Mutations in an antibody Fv directed at nucleoid-associated protein JW886_01500

The target was nucleoid-associated protein JW886_01500 from Lactobacillales: MMNMQSMMKQAQKLQKQMQASQEEIANTTFVGKSAQDLVTAEFTGERKLTSLTIKSDIIDPEDPDTLQDLVADAVNDALTQIEKITEQKMGKFSKGLPF

The starting Fv, numbered sequentially along each chain, was: VH: EVQLVQSGAEVKKPGASVKVSCKASGYDFTLVSIYWVRQAPGQGLEWIGEIIISVDKTNFNEKFKSRATLTVDTSTSTAYLELSSLRSEDTAVYYCARGPYSDYWGQGTLVTVSS VL: DIQMTQSPSSLSASVGDRVTITCKASQNIWDQLAWFQQKPGKAPKGLIRSASILLSGVPSRFSGSGSGTDFTLTISSLQPEDFATYYCQQYDRRPPTFGQGTKVEIK

Predicted starting complex, target first:
């Protein structure tokens, strides 16, 4: 059984590692894309949209639904990437590692 | 733990090019983008551009777009800024910084352009 | 480009004073603002991200507030090591732009 002081040092080390991973993810730019790269969306890991690029070819006043769908696809692609990297980087802190 | 270590000072003549390196450690280099920012003597900060390493995408301030090149070497975790057609007003300290929040900065690289 | 205007350009203060620096964006940037400290001859050091989130290792006497176009950096009790130039930066839209800086000097 580890003594109390050793457990406290291990807990502090794990907390610092978790904070560093959180800051790293938050400071990441994620690029989501629709089919054929017609729409791209860039987000920070805090889910802030920082860029939305729409190719002019799909801007059609007679068909707004296609544009809306492609935008939604690009946005959700970026948000899914954030979810995946968060699990990849943060999942080890939730798997019951010793404190 | 996170560190960005830059190459040393450079003295260049007008018309030359300079290449500044930025070696990153202590985090996943390919995950977080690198910003390049400069500061002329006694002046404020000016964004040059960025490289989003994961998708090999660069974005530039229009002022520098024709003269700046951003590259990385992922095997050495090193980012590079190359600035061509130097002029005296390019004399500045050049910094790399981690990601859009710029939470960690390199120590800076003084580039002096003089005849 | 989004213009970032800091006020004041400089101020004189004593150790223990409460210092407030403002930053105004020319358009809505939501909360996408960072604050930095820079001492002479040194690289900038990050303080605040997302307008109000204190970065690791930054003393709790620093705080940030605001959203939209008006932002504030506050130092609740100025310390000798806090005499520096402070910058804001928006990262909502490219190009990211910086305020002109606020120099905090000893009185």
């Amino acid at each position: 059984m580890m003594n109390m002081q050793s457990m406290m040092k291990q807990a502090q080390k794990l907390q610092k590692q978790m904070q560093a991973s959180q800051e790293e993810i938050a400071n990441t730019t994620f690029v989501g894309k629709s089919a054929q790269d017609l729409v791209t969306a860039e987000f920070t890991g805090e889910r802030k949209l920082t860029s939305l690029t729409i190719k002019s070819d799909i801007i059609d006043p007679e068909d707004p639904d296609t544009l809306q769908d492609l935008v939604a696809d690009a946005v959700n692609d970026a948000l899914t990437q954030i979810e995946k990297i968060t699990e990849q980087k943060m999942g080890k802190f939730s798997k019951g590692l010793p404190f | 733990e996170v560190q960005l270590v830059q190459s040393g000072a450079e003295v260049k003549k007008p018309g030359a090019s300079v290449k500044v390196s930025c070696k990153a450690s202590g985090y996943d280099f390919t995950l977080v983008s690198i910003y390049w920012v400069r500061q002329a003597p006694g002046q404020g900060l000016e964004w040059i551009g960025e490289i989003i390493i994961s998708v090999d995408k660069t974005n530039f301030n229009e002022k520098f777009k024709s003269r700046a090149t951003l590259t990385v070497d992922t095997s050495t975790s090193t980012a590079y800024l190359e600035l061509s057609s130097l002029r005296s007003e390019d004399t500045a300290v050049y910094y790399c910084a981690r990601g859009p929040y710029s939470d960690y900065w390199g120590q800076g690289t003084l580039v002096t352009v003089s005849s | 480009d989004i213009q970032m205007t800091q006020s004041p350009s400089s101020l004189s203060a004593s150790v223990g004073d409460r210092v407030t620096i403002t930053c105004k964006a020319s358009q809505n940037i939501w909360d996408q603002l960072a604050w930095f400290q820079q001492k002479p001859g040194k690289a900038p050091k990050g303080l605040i991200r997302s307008a109000s989130i204190l970065l690791s290792g930054v003393p709790s006497r620093f705080s940030g507030s605001g959203s939209g176009t008006d932002f504030t950096l506050t130092i609740s009790s100025l310390q000798p090591e806090d005499f520096a130039t402070y910058y804001c930066q928006q990262y909502d839209r490219r190009p990211p732009t910086f305020g002109q800086g606020t120099k905090v000097e000893i009185k």

All structures were predicted, and effects on binding were computed from them rather than measured.

Round 1 made the mutations heavy Y101→K + light S50→N. The tyrosine had contacted target A26, N27, T44 and E46, and the serine had hydrogen-bonded to E46. The predicted outcome for binding was no change, and the starting design remained the current lead. The lysine lost T44 but formed a salt bridge with E46, perhaps an even trade, while the asparagine preserved the serine's bond.

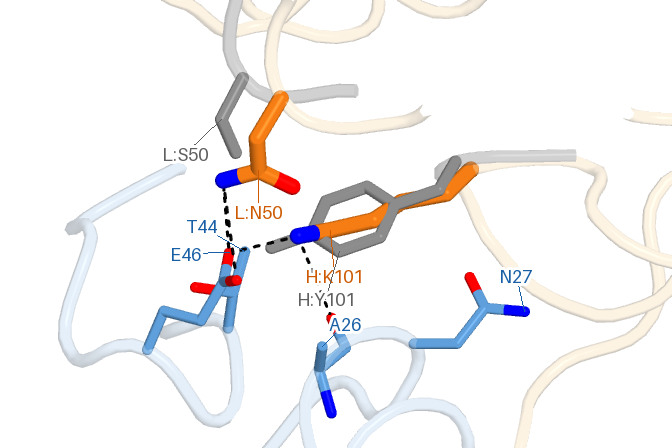
Heavy Y101→K + light S50→N beside target A26, N27, T44 and E46, with old side chains gray, new ones orange and target residues blue. Each close-up shows one of several predicted models, with close polar atoms joined by dashes; the discussion ignores those that don't recur across predictions.

Round 2 tested heavy Y27→K, at a CDR-H1 tyrosine that only grazed target E24. It yielded a far looser predicted binder. The lysine made no stable contact, and heavy D28 and Y101 lost hydrogen bonds to the target, suggesting that the ring had supported the binding loops.

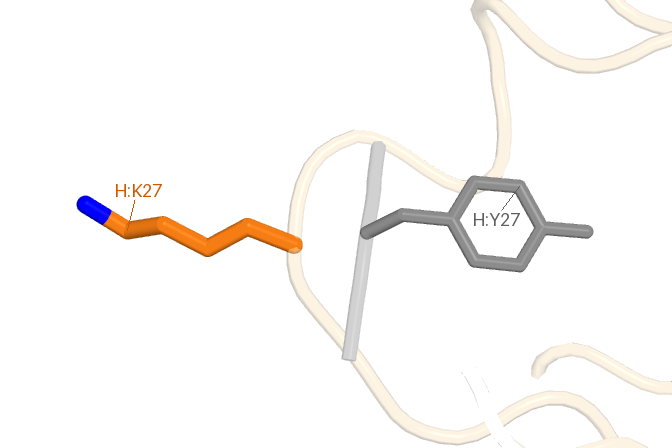
Heavy Y27→K, with the old binder laid onto the new pose and no target residue near enough to draw.

In round 3, heavy Y101→A + light Q32→M removed the ring lying against target A26, N27, T44 and E46 and replaced a glutamine resting on target K48. Predicted affinity rose, and this became the current lead. The alanine kept only a backbone hydrogen bond to N27, the methionine lay against K48, and light R49 gained contact with target E23. The ring appeared dispensable, and methionine may suit the lysine's hydrocarbon stem, but neither mutation was tested alone.

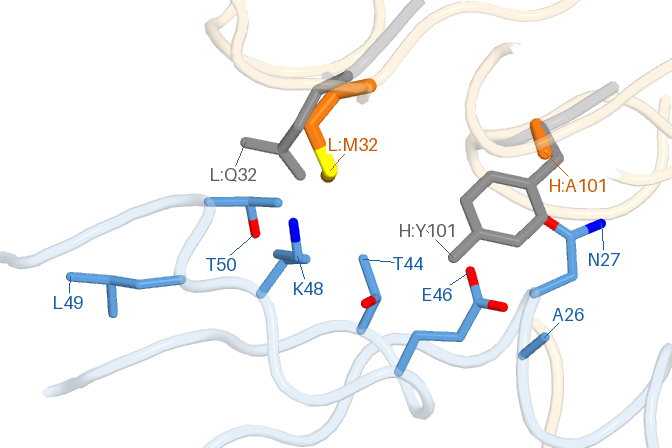
Heavy Y101→A + light Q32→M beside target A26, N27, T44, E46 and K48.

Round 4 introduced light L55→Y, where the leucine had scarcely reached target E23. The computed outcome was essentially no change, and the leucine stayed. The tyrosine rested against E23, but contacts gained elsewhere, with target T29, V31 and E42, may have been offset by losses at N27, K89 and E23 itself.

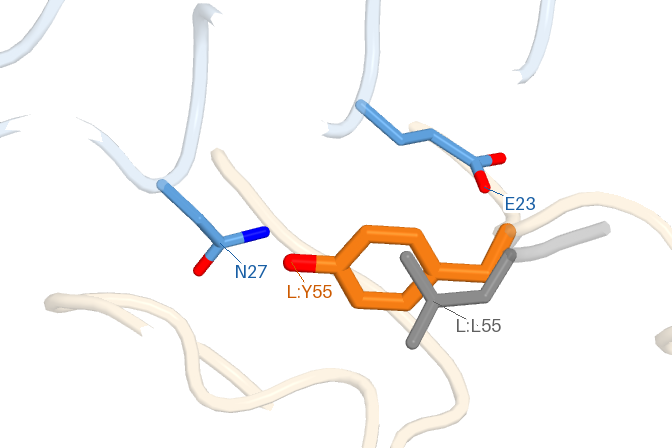
Light L55→Y beside target E23 and N27.

Round 5 applied heavy P100→I to a CDR-H3 proline lying against target N27. This yielded a tighter predicted binder, which became the current lead. The isoleucine contacted target N27 and T44 and formed a backbone-to-backbone hydrogen bond with N27, while heavy S102 replaced heavy R98 as another backbone partner of that residue. Isoleucine offers a backbone NH that proline lacks and a longer nonpolar reach, and both plausibly helped.

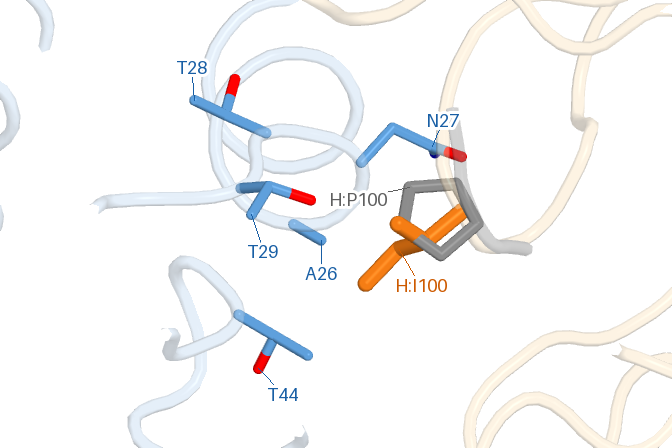
Heavy P100→I beside target A26, N27, T28, T29 and T44.

In round 6, light R49→T + light R94→L replaced arginines that formed salt bridges with target E46 and E42, respectively. Predicted affinity fell sharply. The threonine held no stable contact, also giving up target E23 and A26, and the leucine only skimmed target E42, T50 and S51. Removing positive charge from opposite this acidic surface was the likely cause.

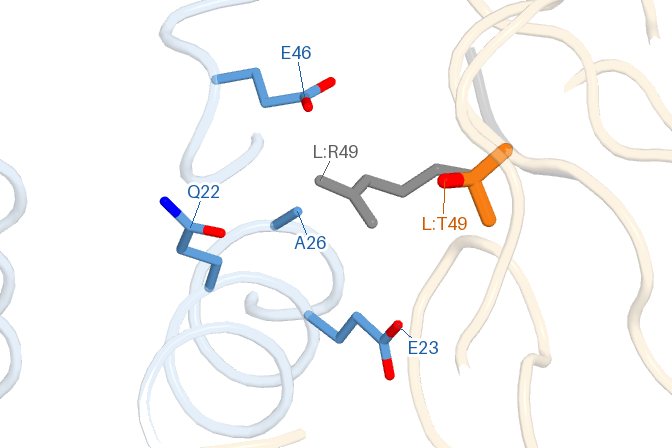
Light R49→T beside target Q22, E23, A26 and E46.

Round 7 combined heavy I52→H + light S56→D. The isoleucine had leaned on target T29, and the serine had touched target Q19 and hydrogen-bonded to E23. The modelled outcome was a large decline. The T29 and Q19 contacts survived, but the bonds to E23 vanished, possibly because aspartate repels glutamate. A cost from the histidine could not be excluded.

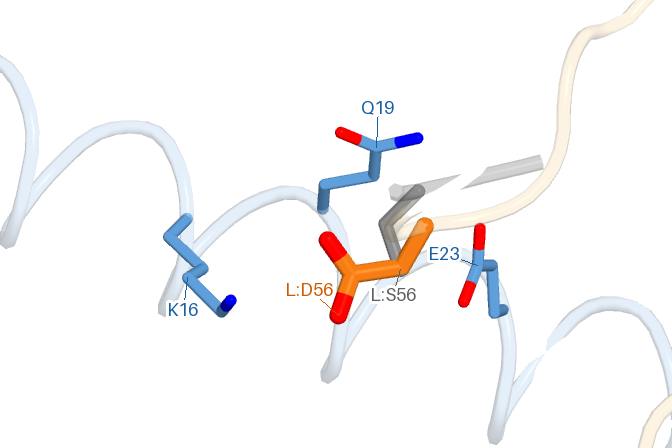
Light S56→D beside target K16, Q19 and E23.

Round 8 tested heavy L31→F + light L55→I. The heavy-chain leucine had nestled among target E24, T28, I85 and K89, and the light-chain one by now lay against target E23. The pair yielded a much looser predicted binder. The phenylalanine additionally reached target I25 and F30, whereas the isoleucine nearly lost E23. The contacts did not readily explain so large a drop, though the ring may have crowded its site.

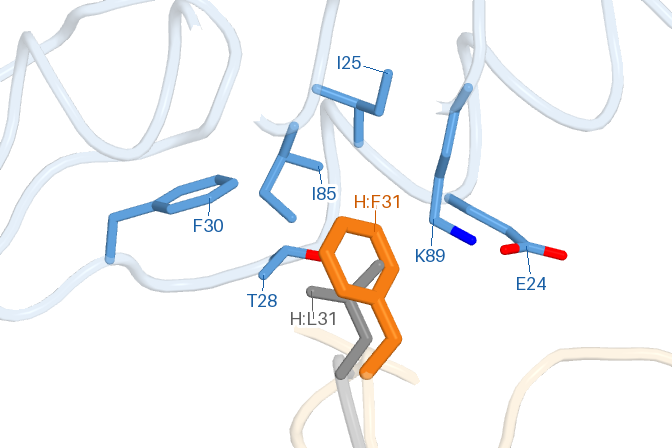
Heavy L31→F among target E24, I25, T28, F30, I85 and K89.

Round 9 modified the binder through heavy D28→Y + heavy V32→Q. The aspartate had formed a salt bridge with target K89 and a backbone hydrogen bond with E24, and the valine had touched target N27. Computed affinity fell steeply. The glutamine hydrogen-bonded to target E24, N27 and T28, but the tyrosine merely rested on K89. Losing the salt bridge, along with packing at target I85 and T29, may have outweighed the new bonds.

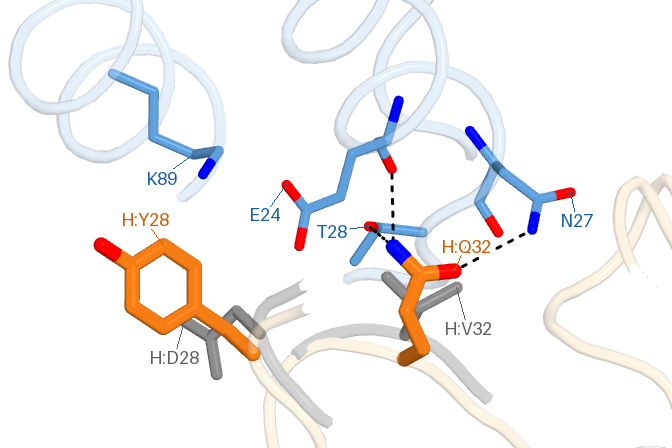
Heavy D28→Y + heavy V32→Q beside target E24, N27, T28 and K89.

Round 10 introduced heavy S102→M + light D92→Y. The serine had made a backbone hydrogen bond to target N27, and the aspartate had brushed target L49 and T50. The predicted outcome was an improvement, and the variant became the current lead. Both new residues repeated the old contacts, and some packing at target T29 and E23 was lost, so the contacts did not account for the gain.

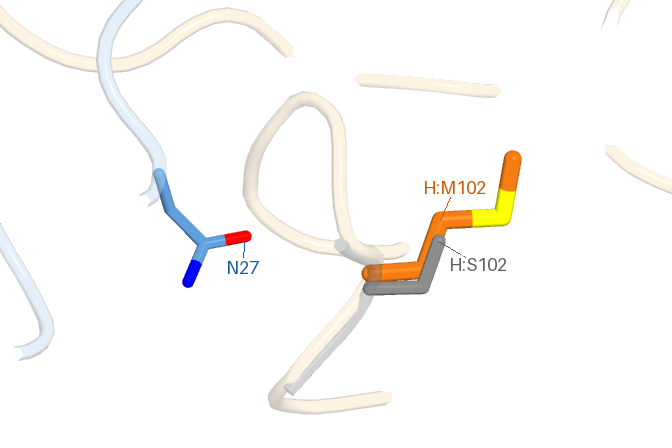
Heavy S102→M beside target N27.

Round 11 applied heavy I100→K + light Y92→R. The isoleucine had lain against target N27, T44 and T50, and the tyrosine had grazed target L49 and T50. The pair yielded a looser predicted binder. The lysine retained only a backbone hydrogen bond to N27, the arginine skimmed T50, and heavy V32, M102 and D103 lost contacts with N27. A charged side chain was probably a poor substitute for isoleucine's nonpolar packing.

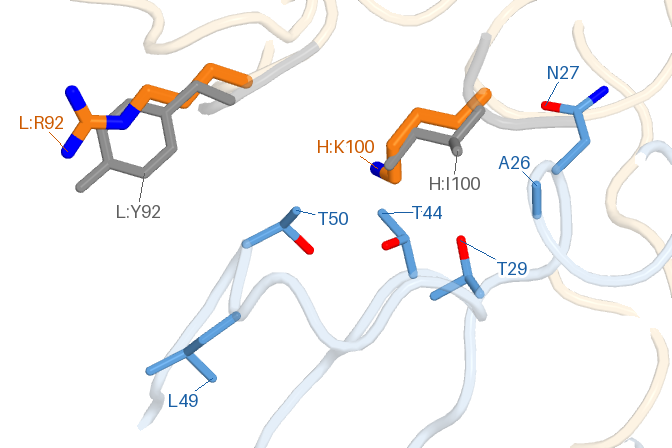
Heavy I100→K + light Y92→R beside target N27, T44, L49 and T50.

In round 12, heavy G99→R + light M32→A replaced a glycine in marginal contact with target N27 and the methionine resting on target K48. Predicted affinity fell sharply. The complex could not be modelled reliably, leaving the new contacts unknown. Arginine may not have fitted where glycine sat, and alanine may have been too short to reach K48.

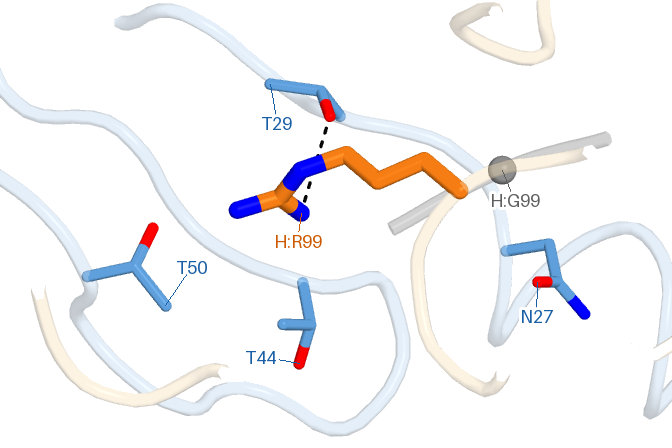
Heavy G99→R with target N27, T29, T44 and T50.

Round 13 made the mutations light R49→L + light Y91→D. The arginine had lain against target E23 and A26 and paired with E46, while the tyrosine had lightly touched target T44 and T50. The computed outcome was a large decline. No dependable binding geometry emerged, but removing a positive charge and adding a negative one would be expected to work against this acidic surface.

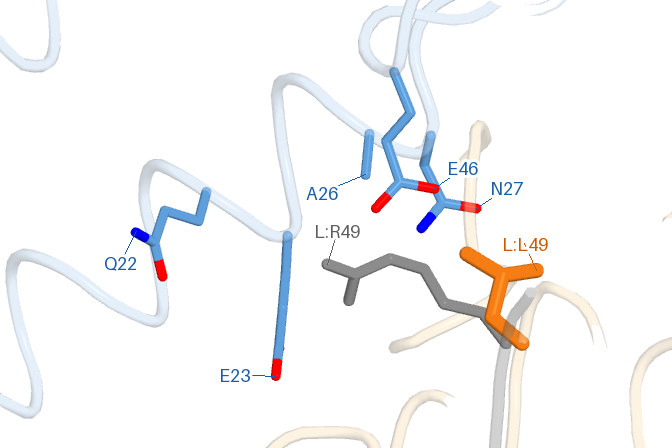
Light R49→L, laid onto the earlier design's pose, with target Q22, E23, A26, N27 and E46.

Round 14 tested light Y91→H + light R94→N, replacing the same tyrosine near target T44 and T50 and the arginine paired with target E42. This yielded a far looser predicted binder. The histidine grazed T50, and the asparagine found no lasting partner. As in round 6, loss of the E42 salt bridge was a plausible cause, although neither round isolated it.

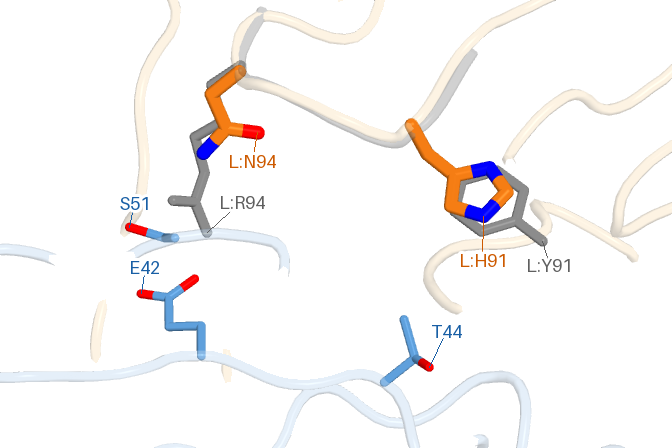
Light Y91→H + light R94→N beside target E42, T44 and S51.

Round 15 modified the binder through heavy Y35→H + light R93→E. The tyrosine had just reached target T29, and the arginine had hydrogen-bonded to the backbone of target T50. Predicted affinity held about steady, and the current lead was retained. The histidine made no stable contact and the glutamate only brushed T50, while heavy I52 regained T29. Both positions seemed peripheral, since even a charge reversal was tolerated.

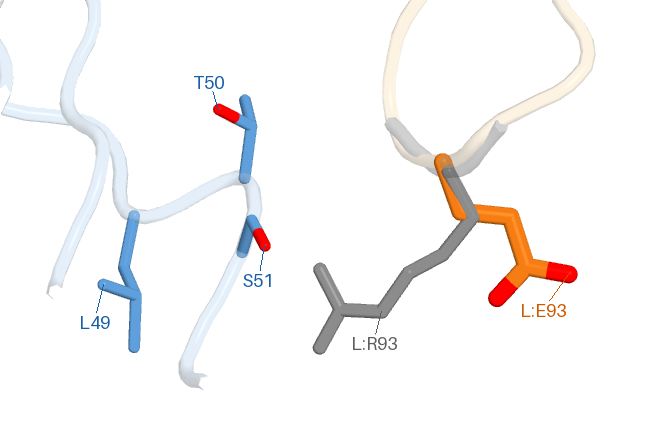
Light R93→E beside target L49, T50 and S51.

Round 16 combined heavy R98→N + light D31→N. The arginine had rested against target E24, and the aspartate had formed a salt bridge with target K48. The modelled outcome was a large decline. The asparagines made only glancing contact with target N27 and K48, respectively, and heavy I100 lost target T50. Each mutation removed a charge facing an opposite one, so either could have been responsible.

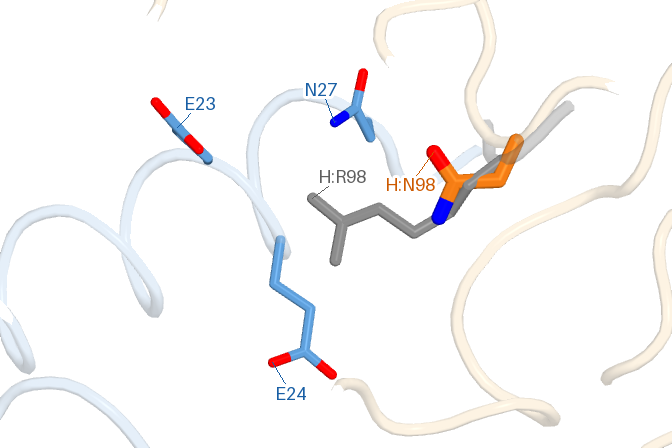
Heavy R98→N beside target E23, E24 and N27.

Round 17 applied heavy G99→A + light Y92→D, where the glycine had grazed target N27 and the tyrosine target L49 and T50. The pair yielded a much looser predicted binder. Those slight contacts persisted, but heavy I100 shifted from target T50 to T29, and heavy M102 and D103 lost contacts with N27. The added methyl group may have reshaped CDR-H3, although restoring the aspartate could also have contributed.

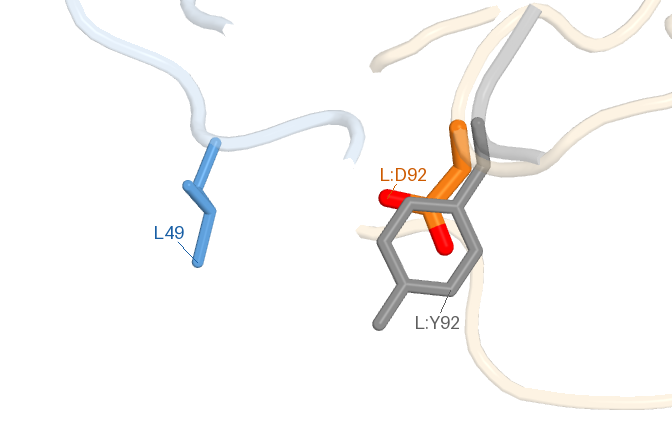
Light Y92→D beside target L49.

The best design was that of round 10, carrying heavy P100→I + Y101→A + S102→M and light Q32→M + D92→Y. Its interface was modelled with confidence, and it was predicted to bind far better than the starting Fv: VH: EVQLVQSGAEVKKPGASVKVSCKASGYDFTLVSIYWVRQAPGQGLEWIGEIIISVDKTNFNEKFKSRATLTVDTSTSTAYLELSSLRSEDTAVYYCARGIAMDYWGQGTLVTVSS VL: DIQMTQSPSSLSASVGDRVTITCKASQNIWDMLAWFQQKPGKAPKGLIRSASILLSGVPSRFSGSGSGTDFTLTISSLQPEDFATYYCQQYYRRPPTFGQGTKVEIK

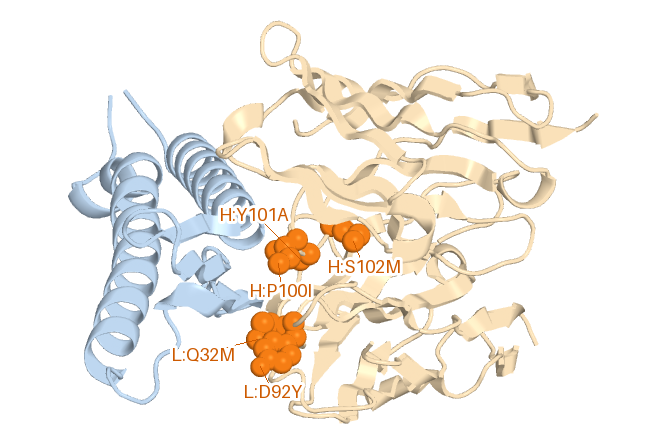
The final complex, with the target pale blue, the binder pale orange and side chains that differ from the start as orange spheres.

Overall, the predictions favored a heavy CDR-H3 that held target N27 through backbone hydrogen bonds from positions 100 to 102, supported by heavy D103. Nonpolar isoleucine at heavy 100 was the only gain traced to a single mutation, and heavy 101 needed no large side chain. Around this center they favored complementary charges: light R49 against target E46, light R94 and heavy K57 against target E42, light D31 against target K48, and heavy D28 against target K89. The preferred design also placed leucine at heavy 31 near target I85, methionine at light 32 on target K48, arginine at heavy 98 by target E24 and serine at light 56 by target E23.

The predictions disfavored removing the tested salt bridges, placing an acid beside target E23, putting a charge at heavy 100, or enlarging heavy G99 or L31, although all of this rested on paired mutations. Extra contacts alone did not ensure a predicted gain, and the models favored keeping aromatic heavy Y27 even though it hardly met the target.